A lysine flanked by two methionines marks this site on the biotinyl-binding domain of Caenorhabditis elegans pyruvate carboxylase 1. All structures and binding outcomes here are computed, not measured.

Target sequence: RALPGVRGHIGAPMPGDVLELKIKEGDKVTKKQPLFVLSAMKMEMVIDSPIAGTVKAIHAPQGTKCSAGDLVVEVE

Starting minibinder, 91 residues: GPVRFRLPFPGEDDPNRPISVSLIRLREVESVADLKRRLDILFRDFVRLGVNPKDLIIELDSRNLSEEEVREAARAIRRFREELERALRAQ

Folding the sequences together gives this model.
């Protein structure tokens, strides 16, 4: 669901569960700030923001099972 | 504790790669072969999605690995990073 080339669309880089959200809607974030942890069988991955902005939406709350490319967090 | 590999990605930010990953924790690594299988999975998805691993840290749970195996793992992780960089730059 993450649109290609939209930098504020932060998608899952692989299939996995959203283990932890480090932010909430309305939070101001900086470039490279950790946003969420994705967990796939014996691997945990920290995904951070490619841009500074404000968390507009959380599309995959904690516990959601994601496919690769699913939109998790939107920053504007 | 876990062994951490800091693998600077020498490329610049790419505005067409919206997924940024800074840390990967590899838990319960049973062998170098197990590690390589996990890296292959990551490689395919990262290339497909154009993930930007700038300033990536790979944290290896090495409790089941000998010192020799950790050195072999380090070589595999460096190769993964080099091949990923090459593949992403070709896109």
């Amino acid at each position: 669901r993450a649109l290609p080339g939209v930098r504020g669309h932060i998608g899952a880089p692989m299939p996995g569960d959203v283990l932890e959200l480090k932010i909430k809607e309305g939070d101001k974030v900086t470039k490279k700030q950790p946003l969420f942890v994705l967990s796939a069988m014996k691997m945990e991955m920290v995904i951070d923001s490619p841009i500074a902005g404000t968390v507009k939406a959380i599309h995959a709350p904690q516990g959601t099972k994601c496919s690769a490319g699913d939109l998790v967090v939107e920053v504007e | 504790g876990p062994v951490r590999f800091r693998l600077p990605f020498p490329g610049e930010d790419d505005p067409n790669r919206p997924i940024s990953v800074s840390l990967i924790r590899l838990r319960e690594v049973e062998s170098v072969a197990d590690l390589k299988r996990r890296l292959d999975i990551l490689f395919r998805d990262f290339v497909r999605l154009g993930v930007n691993p700038k300033d990536l840290i790979i944290e290896l749970d090495s409790r089941n690995l000998s010192e020799e195996e950790v050195r072999e793992a380090a070589r595999a992780i460096r190769r993964f990073r080099e091949e990923l960089e090459r593949a992403l730059r070709a896109q």

That lysine is target K42. Binder residues 20 to 27 pair backbone to backbone with the target stretch from K42 to D48, while the binder's first helix covers target M43, M45 and P13. All swaps are in the binder, and target residues are labelled as such.

The binder bearing P15→E/P18→I/R25→F/R27→W is predicted to fall far short of the parent sequence, meaning the best design so far. The two loop prolines only graze the target, but both arginines form salt bridges with target E44, which aromatic rings cannot replace. That loss may matter, though the variant yields no reliable pose to inspect.

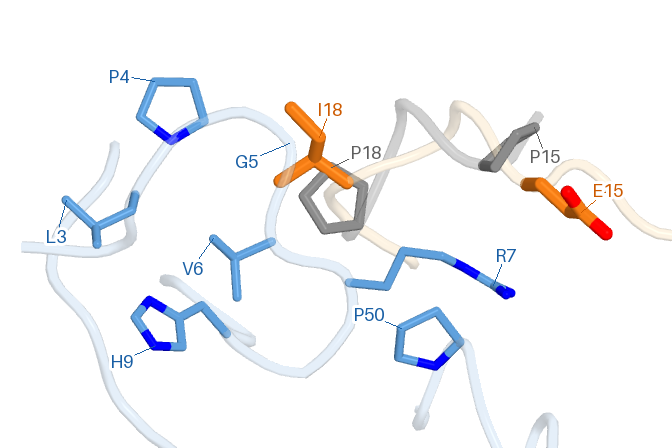
P18→I and P15→E near target V6, R7 and H9, with old side chains gray, new ones orange and target residues blue. Each close-up shows one of several predicted models, with close polar atoms joined by dashes; the discussion ignores those that don't recur across predictions.

When it comes to V3→E/S20→T/E28→D/L49→G, predicted binding probably gets worse. T20 keeps the backbone bond to target D48 and adds contact with target K32, while positions 3 and 28 make little or no contact. Glycine removes the helix's L49 contact with target P13, and V21 and F46 leave target M45, suggesting thinner hydrophobic cover.

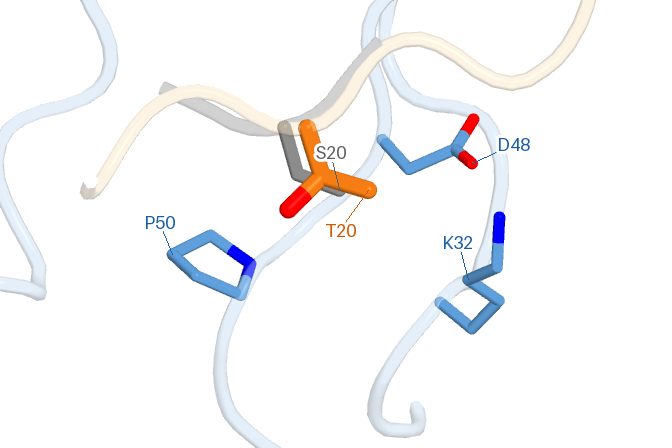
S20→T beside target K32, D48 and P50.

The P18→I/S20→E/F46→V/L49→Y variant is expected to bind far more weakly than the parent sequence. I18 reaches target G5 and Y49 adds target A68, but the smaller V46 loses target M45. E20 also puts a negative charge beside target D48. Either change could contribute.

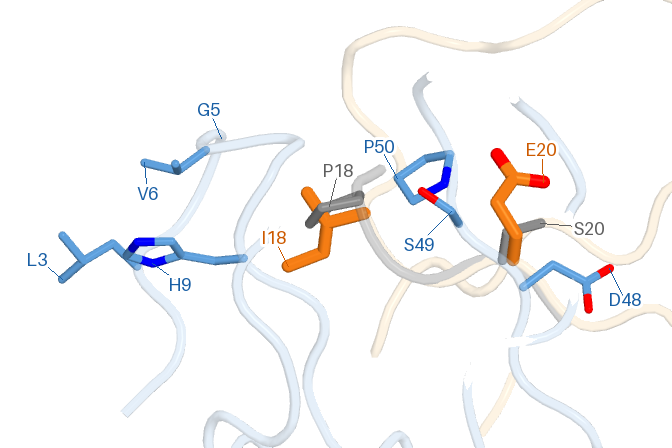
S20→E and P18→I with target G5, D48 and P50.

The binder carrying N16→D/S20→L/L42→M outperforms the parent sequence in the prediction. In the loop, L20 retains the backbone bond to target D48 and extends onto target P50. On the helix, flexible M42 touches target M14, M43 and M45, where leucine met only target M43. D16 makes no stable contact, so broader nonpolar packing is the likeliest explanation. All three swaps carry forward.

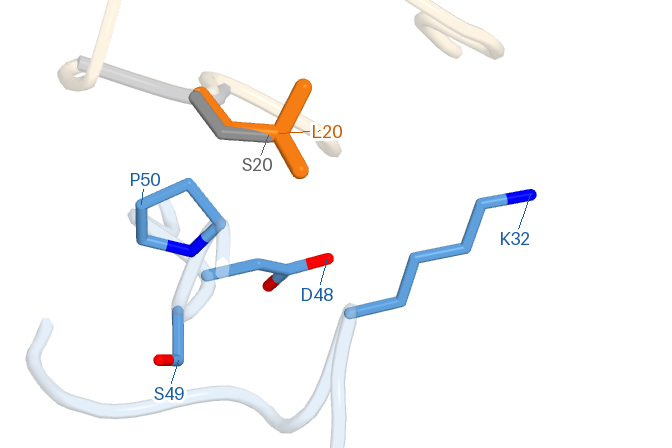
S20→L beside target D48, S49 and P50.

With L20→F/L23→T/L26→F, modelled binding stays about where it was, and the parent sequence is kept. Each new residue keeps its predecessor's partners: target D48 and P50 for F20, target V46 for T23, and target M43 for F26. These positions seem to allow some variety. R25 loses its salt bridge to target E44 without evident net cost.

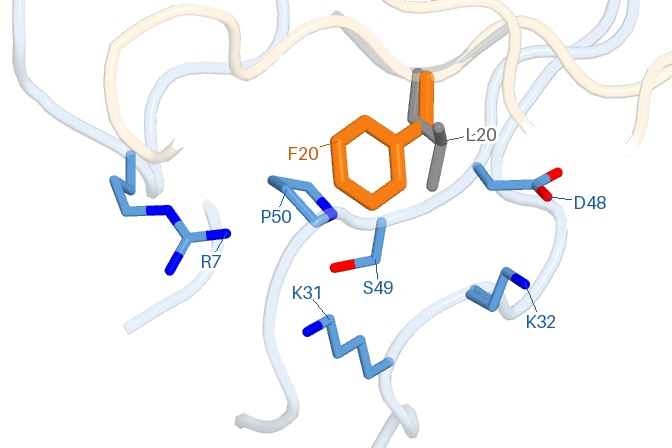
L20→F among target K32, D48 and P50.

Set against the parent sequence, L20→K/S22→G/D45→L is predicted to bind far more weakly. K20 and L45 preserve the old contacts, but G22 drops serine's hydrogen bond to target D48, and I19 leaves target G11 and P13. Glycine may also loosen the pairing strand, although its backbone bond to target V46 survives.

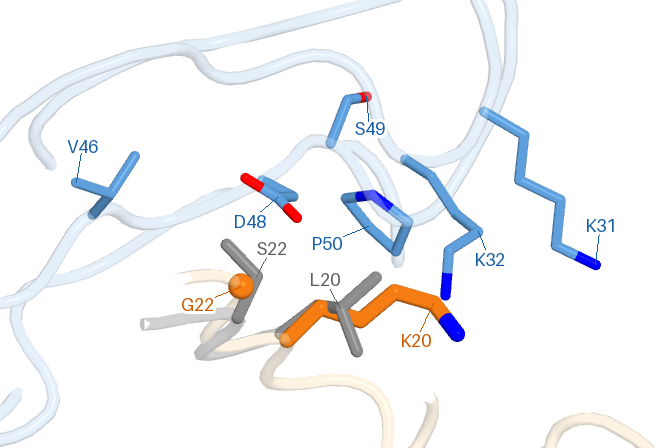
L20→K and S22→G along target V46, D48 and P50.

The binder bearing V21→P/S22→M/L23→T/E28→D underperforms the parent sequence by a wide computed margin. The pose shifts: P21 now pairs with target D48, and M22 trades hydrogen bonds to target V46 and D48 for packing against target P13 and I47. The shorter D28 loses the salt bridge to target K42. Disturbed strand alignment is a plausible cause.

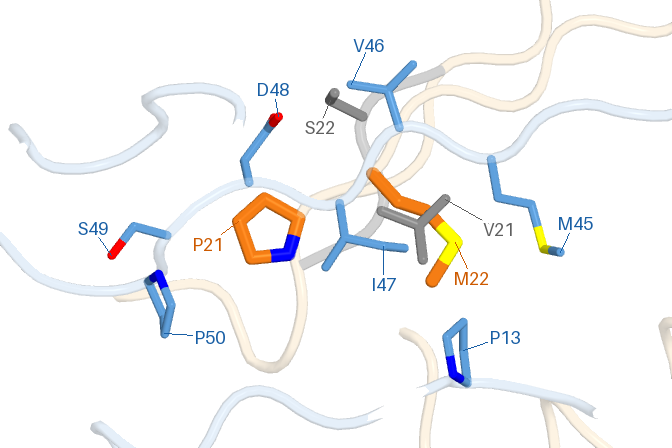
V21→P and S22→M with target P13, I47 and D48.

As for P15→Q/L23→M/R25→N/E28→T, predicted binding gets worse. Q15 gains a backbone hydrogen bond to target R7, and M23 still lies against target V46. However, N25 and T28 give up salt bridges to target E44 and K42 respectively, and I24 leaves target M45. Together these losses may outweigh the new bond.

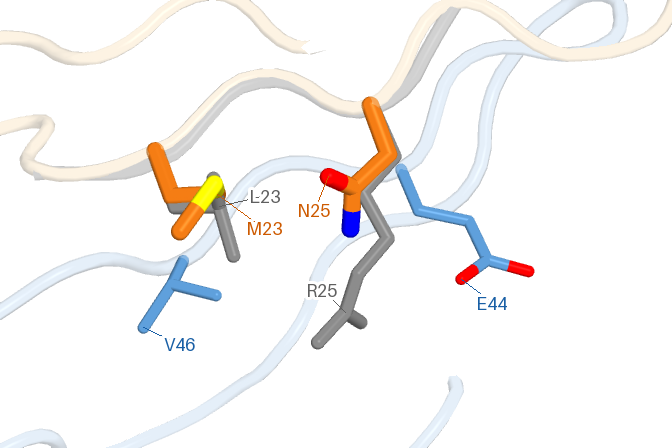
L23→M and R25→N opposite target E44 and V46.

The P8→E/I41→T/D45→N/E68→A variant is expected to bind slightly tighter than the parent sequence, and replaces it. Helix positions 41 and 45 still rest on target M41 and M14 respectively, while positions 8 and 68 have no lasting contact. M42 loses target M14 and F46 loses target P13, so the contacts do not explain this small gain.

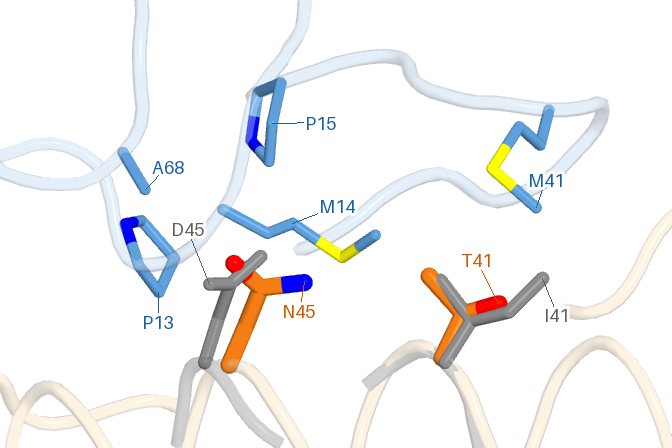
D45→N and I41→T near target M14 and M41.

The binder with F5→Y/V21→P/N64→G is predicted to outperform the parent sequence, and all three swaps are kept. Only position 21 touches the target, moving from target P13 to I47, while F46 regains target P13 and L20 leaves target P50. Proline may steady the loop entering the strand. It also appeared in the step that shifted the pose, so its value may depend on neighbours such as S22.

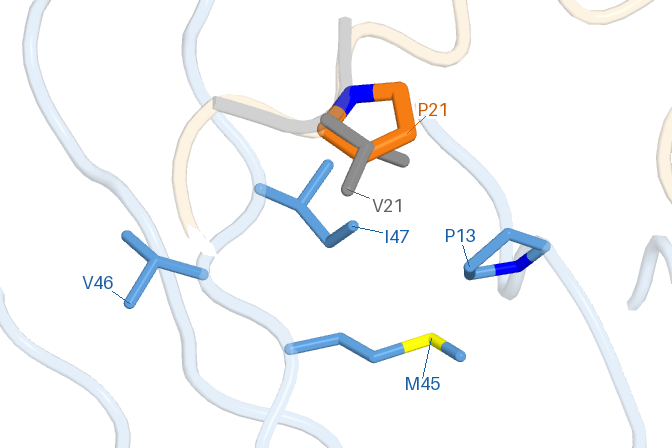
V21→P beside target P13 and I47.

When it comes to D16→T/P18→Y/M42→W, computed binding gets far worse. In the parent sequence, D16 brushes target G5, P18 rests on target H9, and M42 lies against target M43 and M45. Large rings may not fit at 18 or 42, but the variant cannot be placed with confidence, leaving the cause open.

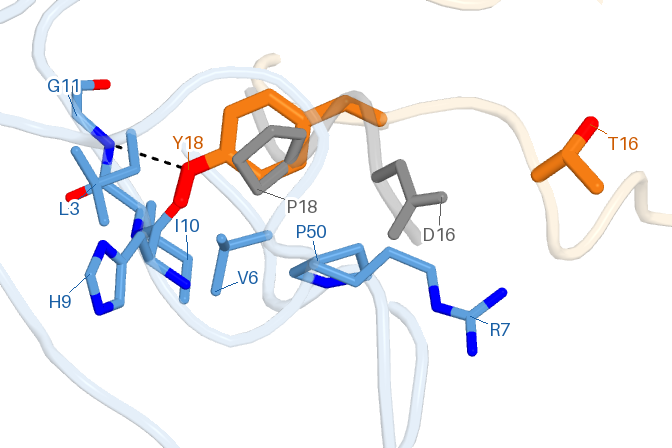
P18→Y and D16→T near target V6, R7 and H9.

Compared with the parent sequence, I19→E/S22→V/L23→N/N45→F has far weaker predicted binding. E19 exchanges packing against target G11 and P13 for salt bridges to target R7 and K31, and F45 spreads from target M14 onto target P15 and A68. Meanwhile V22 loses both of serine's hydrogen bonds, N23 bonds to target D48, and P21 takes over L20's backbone pairing. The new contacts apparently cannot offset a slipped strand.

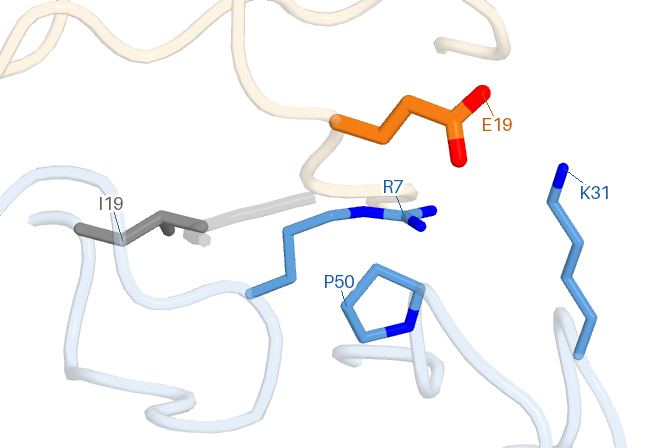
I19→E with target R7 and K31, the old binder laid onto the new pose.

The binder bearing P21→L/R27→D/E28→W is modelled as underperforming the parent sequence. L21 adds target P13, and D27 keeps its backbone bond to target K42. Yet the salt bridges from R27 to target E44 and from E28 to target K42 both vanish, suggesting that this loop benefits from complementary charges.

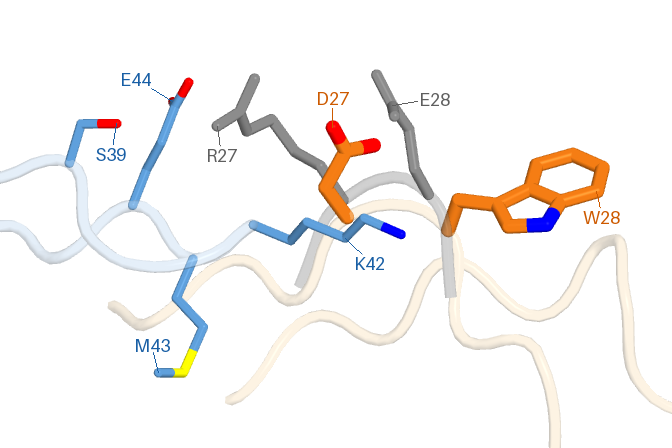
R27→D and E28→W beside target K42 and E44.

With D13→E/I19→M/L49→H, expected binding gets worse. In the loop, E13 adds a salt bridge to target R7 and M19 adds contact with target A12. On the helix, H49 keeps target A68 but loses target P13 and G69. The more polar histidine may suit this nonpolar patch less well than leucine.

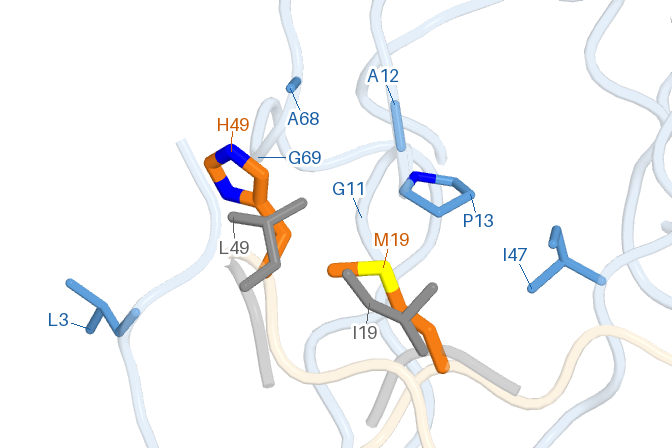
I19→M and L49→H around target G11, P13 and A68.

The D16→H/L20→M/I24→L variant is predicted to bind more weakly than the parent sequence. H16 gains a hydrogen bond to the backbone of target G5, while M20 stays on target D48 and L24 on target M43 and M45. Farther along, L26 leaves target M43 and E28 loses its salt bridge to target K42. Replacing strand-favoring isoleucine might be responsible, but this step does not isolate it.

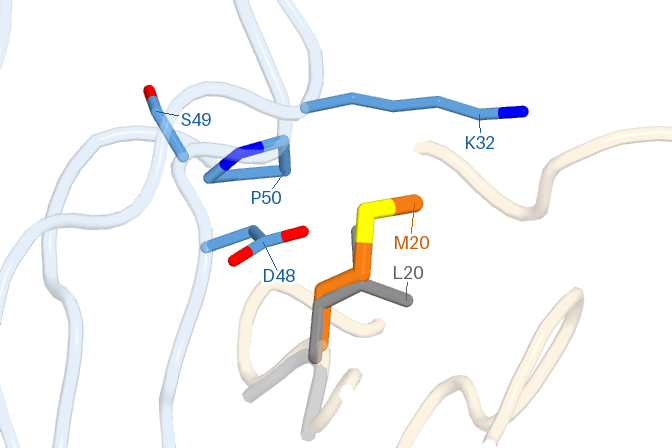
L20→M beside target K32, D48 and P50.

The best design overall combines N16→D/S20→L/L42→M, P8→E/I41→T/D45→N/E68→A and F5→Y/V21→P/N64→G. It is predicted to bind far better than the start, with a confidently modelled interface.

Final sequence: GPVRYRLEFPGEDDPDRPILPSLIRLREVESVADLKRRLDTMFRNFVRLGVNPKDLIIELDSRGLSEAEVREAARAIRRFREELERALRAQ

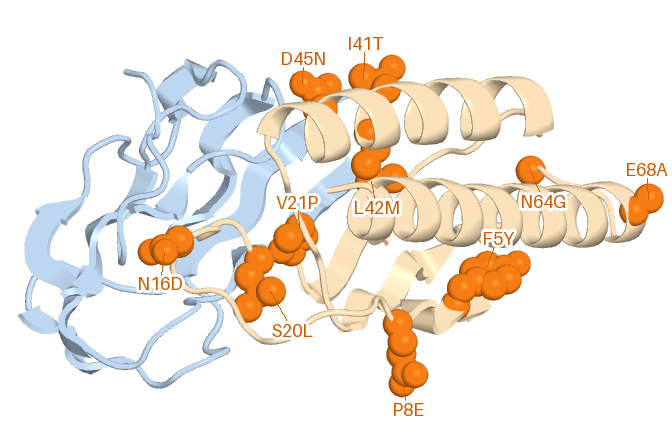
The final complex, with the target pale blue, the binder pale orange and side chains that differ from the start as orange spheres.

The predictions favor a binder that pairs its backbone with the target's strand: L20 with target D48, S22 and L23 with target V46, R25 with target E44, and R27 with target K42. Position 22 appears to want a small hydrogen-bonding side chain for target D48, since every variant replacing serine fares far worse. Leucine or phenylalanine suits 20 and 26, and proline fits at 21 when the strand stays aligned. At the far end, the favored charges are arginines facing target E44 and glutamate at 28 facing target K42.

Beside the strand, the predictions favor nonpolar cover: I24 and M42 on target M43 and M45, and I19, F46 and L49 around target P13. They argue against shrinking 46 or 49, putting polar residues at 19 or 49, introducing large rings at 18 and 42 together, or removing the salt bridges at 25, 27 and 28 in combination. Because every step changes several residues, these preferences remain inferences, but added contacts at the rim repeatedly fail to rescue designs that lose central pairing or packing.